# Minibinder substitutions against a DUF1801 domain-containing protein

The target is a DUF1801 domain-containing protein from Robertkochia marina.

Target sequence: MNPAEQYILQQKEPWRDFLLQLKVLVEKQVPEADLLFKYGIPFYYLKGRPFCYLLANKKYVDLGIVRGNRLTNNLDNLEKGKRQTVRSLRYKDPDDFDLEVLQTVLDEAAGLY

Starting binder: MNELEEIRKEEAMANFFHHVLENGTSKKEVKKIRKVFLKKTGKTDKEFKKVLKKIKKAVKELQ

This is the structural model for those sequences.
Amino acid sequence: MNPAEQYILQQKEPWRDFLLQLKVLVEKQVPEADLLFKYGIPFYYLKGRPFCYLLANKKYVDLGIVRGNRLTNNLDNLEKGKRQTVRSLRYKDPDDFDLEVLQTVLDEAAGLY
Amino acid sequence: MNELEEIRKEEAMANFFHHVLENGTSKKEVKKIRKVFLKKTGKTDKEFKKVLKKIKKAVKELQ
């Protein structure tokens, strides 16, 4: 079992199942992306460069978009915080999931590579 | 190293990376993450500084 899959499978529910769904959806939307394990988390690379990552903690799951500052769509759905470039689709509850937002964000982000 | 120890190390790394990415590395923030890192991992201040340098470089390259 690769480390990225191990990371997801060791999370507590509801995050384990939610992360499995996100993994399937990211890979379906961006089939050219390569899944690595970096900095203790699943980290997708596209064309050899960092693209997005999956992170869970007690409060939420983050789908971090490395070139998120270049996105122009779905800005209301993107968490910035104090970060310069990364933007996140941040899910405090799996029920906050919106497929169209995910697909649109990933498509625009992948187009930046 | 056994699987449980490896999992604990990777969890600490993920938390460290996330904290640096979210909050930056001001003196105040470094103090916070140092305290947590030493407590959770039992490692030395020297090891903390090595990991901090690695994570700072990684975050800078993402940005």

All structures and binding changes here are computed by a model, not measured.

## Design 1

Problem: With the starting binder as the reference, what does His18 to Leu do in its first helix?

Solution: Computed binding falls sharply. His18 rests against target Leu55 and Tyr60 and hydrogen-bonds to the latter. Leucine's side chain cannot make that bond, which may be why no reliable pose emerges.

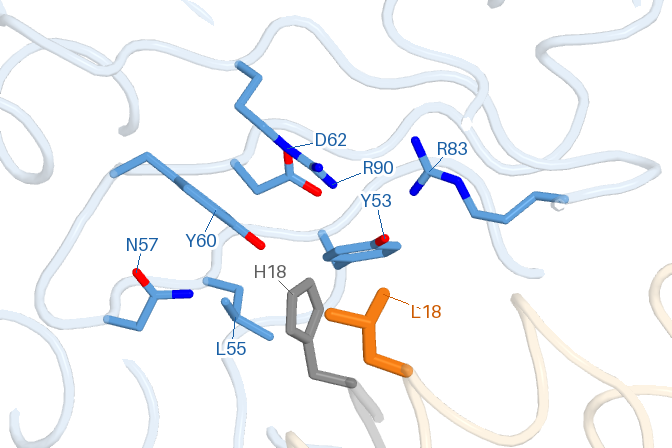
His18 to Leu near target Leu55 and Tyr60, with the old side chain gray, the new one orange and target residues blue. In every panel, a dashed line is a polar contact in that particular model; the text follows the consensus of the predictions, so the two can differ.

## Design 2

Problem: How do Ile55 to Leu and Leu62 to Arg, in the binder's third helix, fare?

Solution: The design ranks far worse and cannot be placed reliably. Ile55 only grazes target Tyr39, whereas Leu62 lies against target Phe43, Pro50 and Val66. A charge on that hydrophobic patch is the likelier culprit.

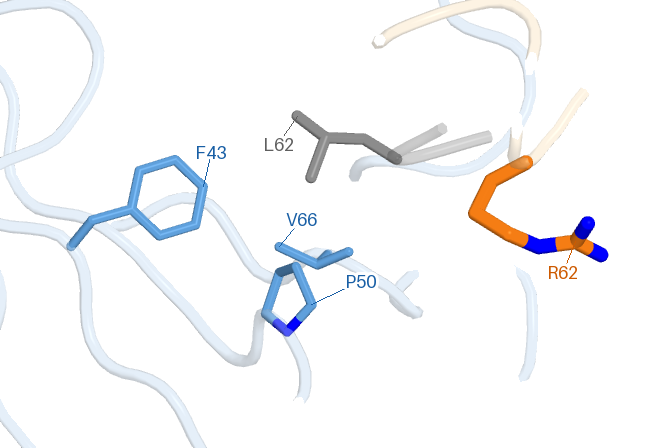
Leu62 to Arg, overlaid on the reference pose, with target Phe43, Pro50 and Val66.

## Design 3

Problem: What follows from Leu21 to Glu with Ile55 to Glu?

Solution: The pair is predicted to destabilize the complex severely, leaving its geometry uncertain. Leu21 meets target Tyr53 and Val86, and Ile55 brushes target Tyr39. Either carboxylate could lose water there without gaining a charged partner.

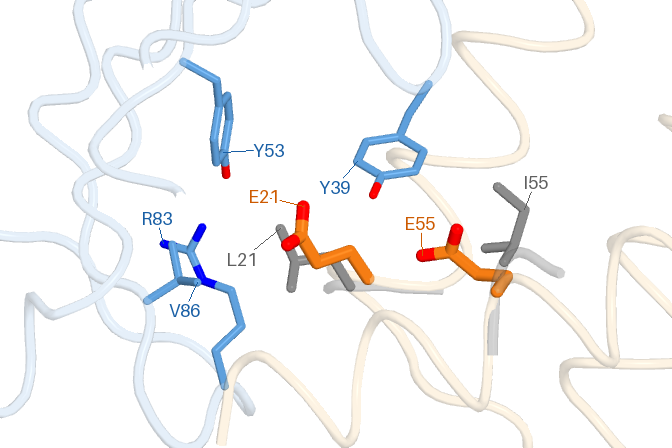
Leu21 to Glu and Ile55 to Glu, overlaid on the reference pose, with target Tyr39, Tyr53 and Val86.

## Design 4

Problem: What is the effect of Glu10 to Tyr in the first helix?

Solution: Computed binding goes up, and this design becomes the reference. Glu10 touches target Phe37; tyrosine keeps that contact and also reaches target Gly40. An aromatic ring probably suits this nonpolar surface better than a carboxylate.

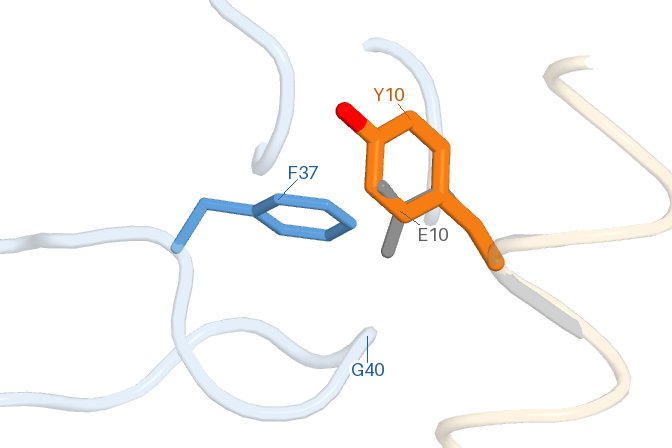
Glu10 to Tyr with target Phe37 and Gly40.

## Design 5

Problem: How does the binder respond to Met13 to Pro, Ala14 to Met, Ala58 to Val and Leu62 to Met?

Solution: It ranks worse. Val58 and Met62 preserve their predecessors' contacts, but positions 13 and 14 let go of target Tyr39 and Gly40. The pose shifts: binder Asn15 now bonds to the backbone of target Tyr39, while Tyr10 leaves target Phe37 and His18 loses its hydrogen bond. Proline may distort the helix, though its effect is not isolated.

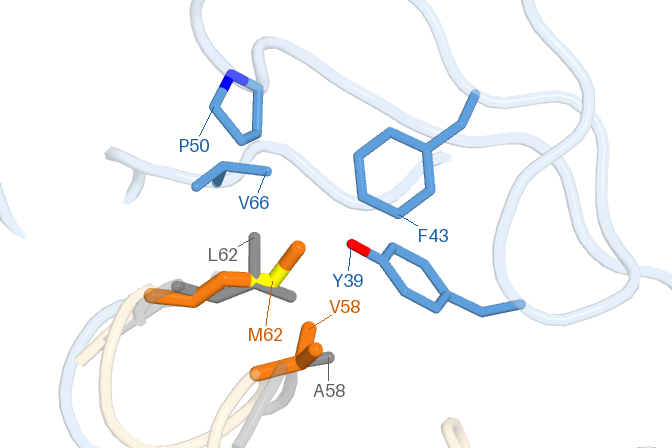
Leu62 to Met and Ala58 to Val with target Tyr39, Phe43, Pro50 and Val66.

## Design 6

Problem: What happens with Leu21 to Phe alone?

Solution: The design ranks far worse, with no dependable pose. In the reference, Leu21 fits among target Tyr53, Arg83 and Val86. Phenylalanine is also hydrophobic, so the site appears to select for size and shape too.

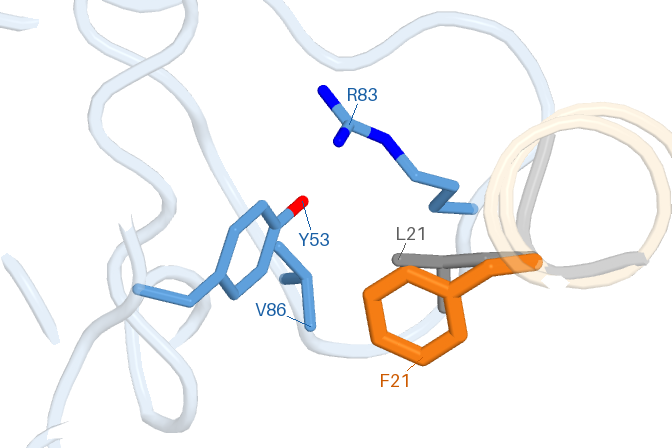
Leu21 to Phe with target Tyr53, Arg83 and Val86.

## Design 7

Problem: Which way does Ala14 to Gln move the prediction?

Solution: Computed binding goes down. Ala14 sits against target Gly40 and makes a backbone hydrogen bond with target Tyr39. Glutamine trades these for contact with target Ile41 and hydrogen bonds to target Tyr7 and the Ala56 backbone. Binder Gln63 also loses its bond to target Gln84. The close approach alanine allows seems worth more than the new bonds.

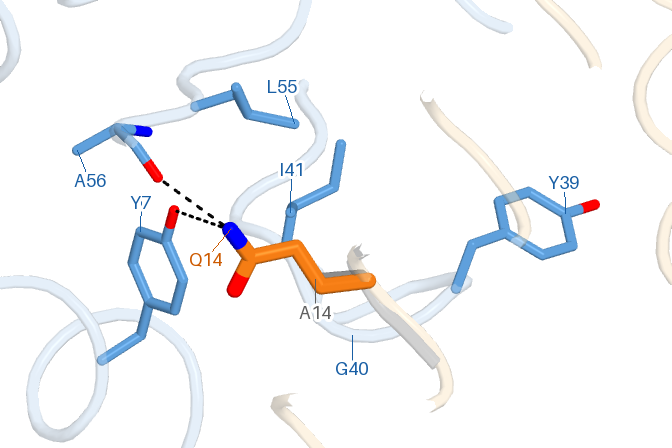
Ala14 to Gln with target Tyr7, Tyr39, Gly40, Ile41 and Ala56.

## Design 8

Problem: What comes of Glu22 to Lys with Gln63 to Glu?

Solution: Predicted binding drops steeply, and the placement becomes uncertain. Although close to target Asp62, Glu22 forms salt bridges with target Arg83 and Arg90, which lysine would likely repel. Glutamate at the binder's tip also cannot donate Gln63's hydrogen bond to the target Gln84 backbone.

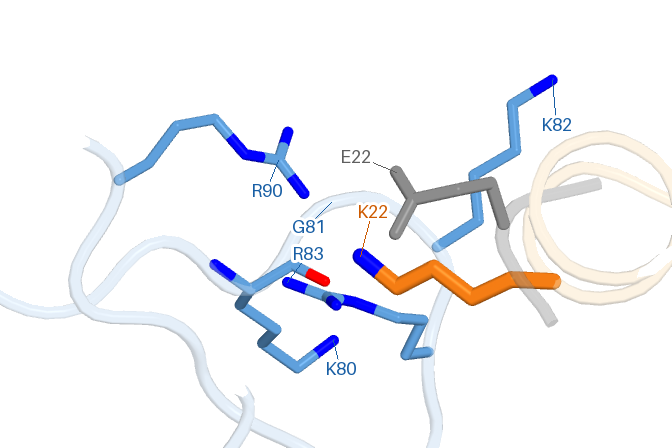
Glu22 to Lys, overlaid on the reference pose, with target Arg83 and Arg90.

## Design 9

Problem: How do Phe17 to Tyr and Gln63 to Asn compare with the reference?

Solution: They rank far worse and yield no trustworthy pose. Phe17 nestles among target Tyr39, Ile41 and Phe43, where an added hydroxyl may not fit. The shorter asparagine might also fall short of target Gln84 and Thr85.

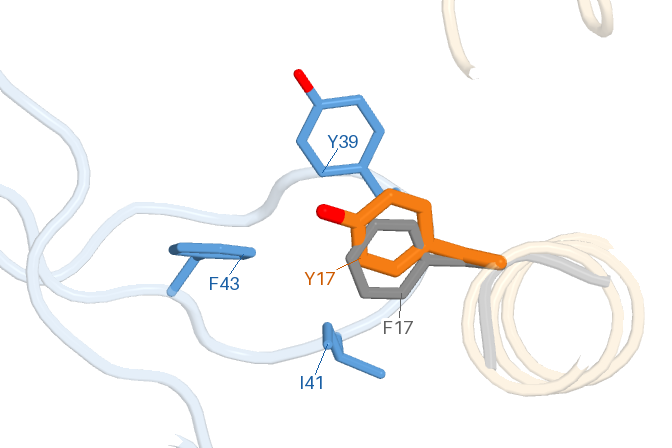
Phe17 to Tyr with target Tyr39, Ile41 and Phe43.

## Design 10

Problem: What does Ala58 to Tyr do in the third helix?

Solution: It is predicted to destabilize the complex. Tyrosine keeps alanine's contact with target Tyr39, reaches target Phe43 and hydrogen-bonds to target Tyr45. However, binder Gln63 loses its hold on target Gln84, suggesting that the added bulk nudges the helix end away.

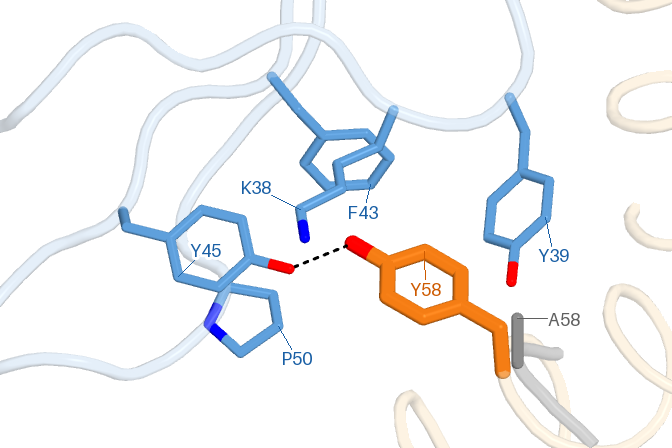
Ala58 to Tyr with target Tyr39, Phe43 and Tyr45.

## Design 11

Problem: What results from Lys9 to Tyr with Met13 to Leu?

Solution: Computed binding rises sharply, making this the new reference. Position 9 has no lasting target contact before or after. Met13 touches target Tyr39, while Leu13 also covers target Gly40. Branched leucine may fit this loop more snugly, but the two substitutions' contributions cannot be separated.

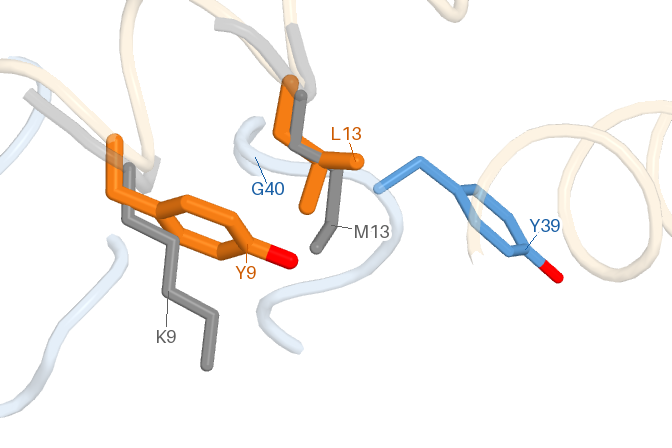
Met13 to Leu and Lys9 to Tyr with target Tyr39 and Gly40.

## Design 12

Problem: Where do Ile7 to Leu and Phe17 to Leu leave the binder?

Solution: It ranks far worse. Contact between position 7 and target Gln10 weakens, and Leu17 keeps target Tyr39 but misses Ile41 and Phe43. Binder Tyr10 and Ala14 gain contacts with the target's Tyr39–Gly40 loop, while Leu13 and Ile55 lose some. Leucine probably underfills the ring's space.

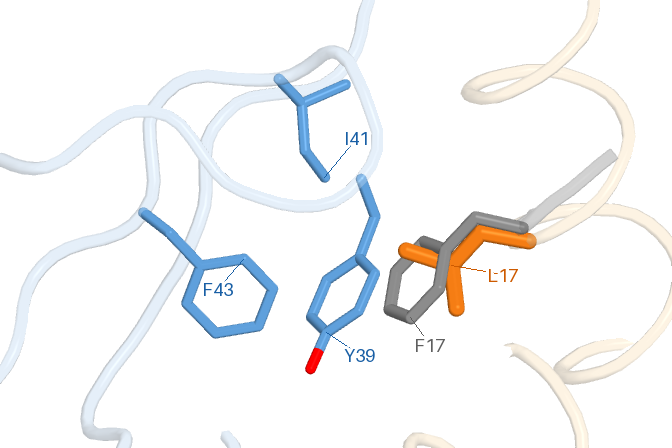
Phe17 to Leu with target Tyr39, Ile41 and Phe43.

## Design 13

Problem: How does Phe17 to His fare alongside Glu22 to Asp?

Solution: The predicted complex is greatly destabilized, with no clear binding arrangement. Histidine brings a smaller, polar ring to Phe17's hydrophobic site. Aspartate keeps the charge but may not reach target Arg83 and Arg90. Either could be responsible.

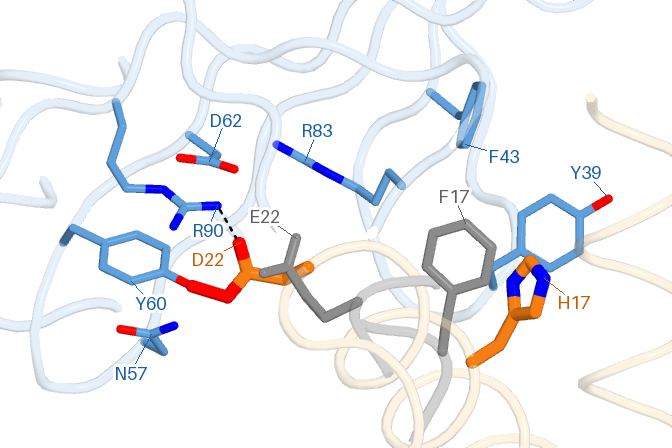
Glu22 to Asp and Phe17 to His with target Tyr39, Phe43, Arg83 and Arg90.

## Design 14

Problem: What is the outcome of Ala14 to Ile with Ile55 to Leu?

Solution: Computed binding goes far down, and the pose is unresolved. Isoleucine may crowd target Gly40, which Ala14 approaches closely. Leu55 could also disturb Ile55's contact with target Tyr39.

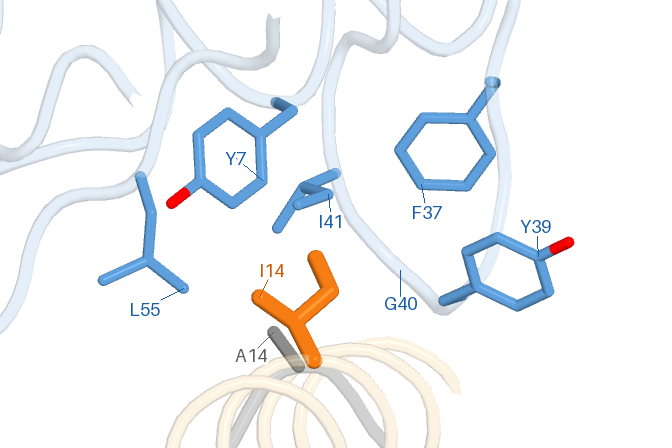
Ala14 to Ile, overlaid on the reference pose, with target Tyr39, Gly40 and Ile41.

## Design 15

Problem: What do Tyr10 to Ile, Ala14 to Arg, Leu21 to Val and Gln63 to Tyr do together?

Solution: The design ranks worse. Ile10 still meets target Phe37, and Arg14 adds target Tyr7, Ile41 and a bond to the Gly40 backbone. But Val21 retains only target Val86, losing Tyr53 and Arg83, and Tyr63 merely skims target Gln84. Binder Ile7, Leu13 and His18 also shed contacts. These losses apparently outweigh the gains.

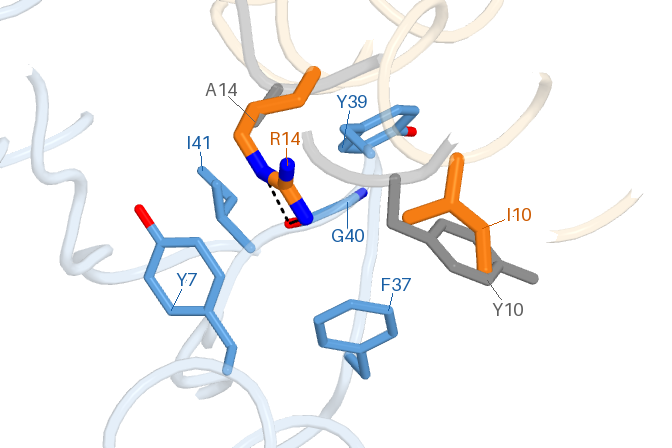
Ala14 to Arg and Tyr10 to Ile with target Tyr7, Phe37, Gly40 and Ile41.

## Design 16

Problem: What follows from Tyr10 to Phe, Leu13 to Trp, Phe17 to Ser and Leu62 to Asp?

Solution: Predicted binding falls heavily, without a credible pose. Serine removes the ring lying against target Tyr39, Ile41 and Phe43, while aspartate puts a charge beside target Phe43, Pro50 and Val66. Both are plausible causes, and tryptophan may also crowd target Gly40.

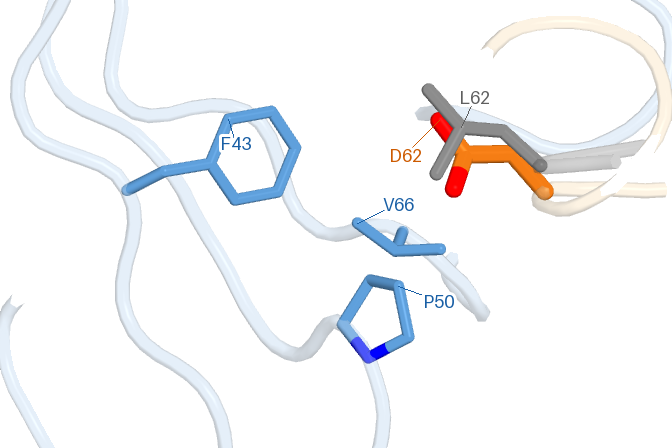
Leu62 to Asp, overlaid on the reference pose, with target Phe43, Pro50 and Val66.

## Design 17

Problem: How does the binder take Phe17 to Ile with His18 to Pro?

Solution: It ranks far worse and finds no convincing placement. Isoleucine lacks the broad ring that spans target Tyr39, Ile41 and Phe43. Proline removes the hydrogen bond to target Tyr60 and may kink the main binding helix.

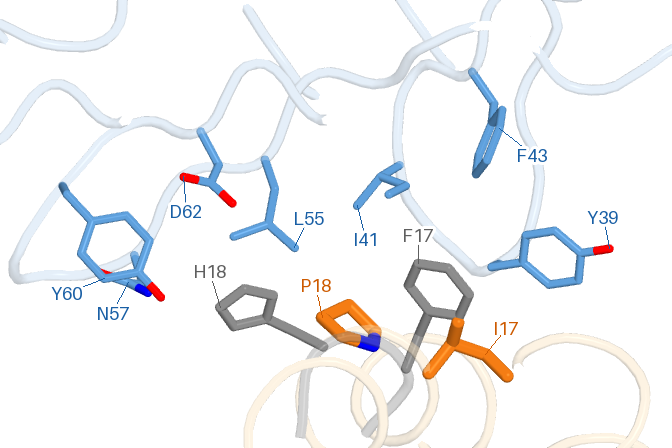
His18 to Pro and Phe17 to Ile with target Tyr39, Phe43, Leu55 and Tyr60.

## Design 18

Problem: What is predicted for Tyr10 to Phe, Ala14 to Val, Leu62 to Lys and Gln63 to Glu?

Solution: Computed binding declines sharply, and the docking is uncertain. Lysine brings charge to Leu62's hydrophobic patch, and valine adds bulk beside target Gly40. These look more disruptive than the changes beside target Phe37 and Gln84, though none is isolated.

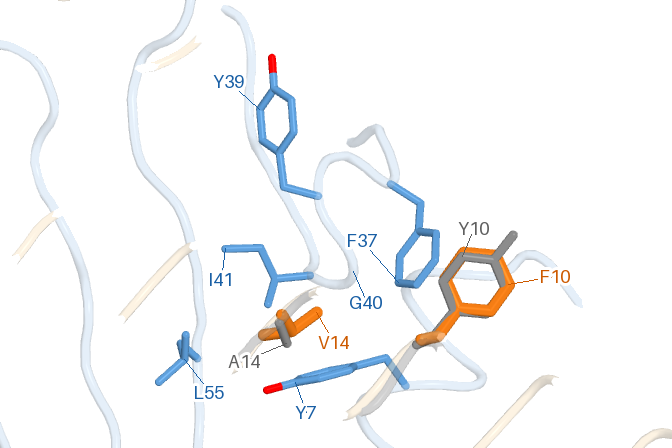
Ala14 to Val and Tyr10 to Phe, overlaid on the reference pose, with target Phe37, Tyr39 and Gly40.

## Design 19

Problem: What do Glu11 to Gln, Ala12 to Gly, Glu29 to Gln and Ala58 to Gly achieve?

Solution: They are predicted to stabilize the complex, and the design becomes the reference. Positions 11 and 12, and 29 in the second helix, make no persistent target contact before or after. Gly58 touches target Tyr39 less than alanine does. The contacts do not explain the gain.

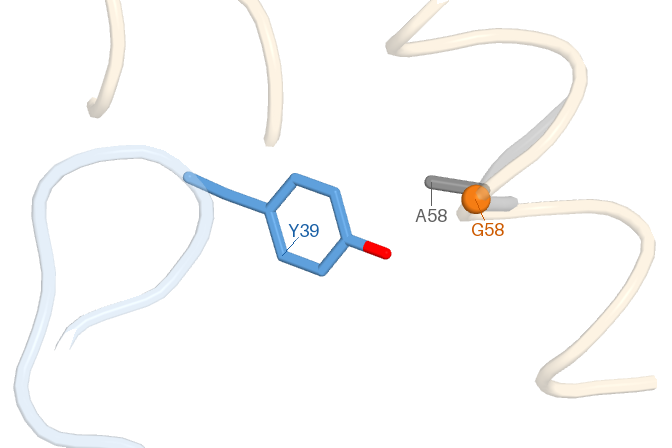
Ala58 to Gly with target Tyr39.

## The resulting binder

Design 19 is the best overall and ranks far better than the start, with a confidently predicted interface. It carries Tyr9, Tyr10, Gln11, Gly12, Leu13, Gln29 and Gly58.

Final binder: MNELEEIRYYQGLANFFHHVLENGTSKKQVKKIRKVFLKKTGKTDKEFKKVLKKIKKGVKELQ

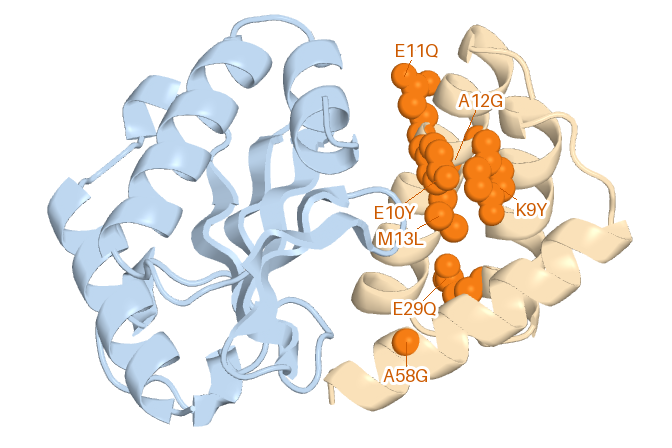
The final complex, with the target pale blue, the binder pale orange and side chains that differ from the start as orange spheres.

## What this target wants

The predictions favor a largely hydrophobic face on the binder's first helix: Tyr10 against target Phe37, Leu13 and a small Ala14 at target Tyr39 and Gly40, Phe17 across target Tyr39, Ile41, Phe43 and Tyr53, and Leu21 among target Tyr53, Arg83 and Val86. Polar support comes from His18 bonding to target Tyr60 and Glu22 pairing with target Arg83 and Arg90.

At the binder's far end, they favor Ile55 beside target Tyr39, a small residue at 58, Leu62 on target Phe43, Pro50 and Val66, and Gln63 beside target Gln84.

They disfavor bulk at binder positions 14 and 58, phenylalanine at 21 and leucine at 18. Replacing Phe17 or Glu22, adding charge at 21 or 62, and putting proline in the first helix also look costly, although these appear only alongside other substitutions.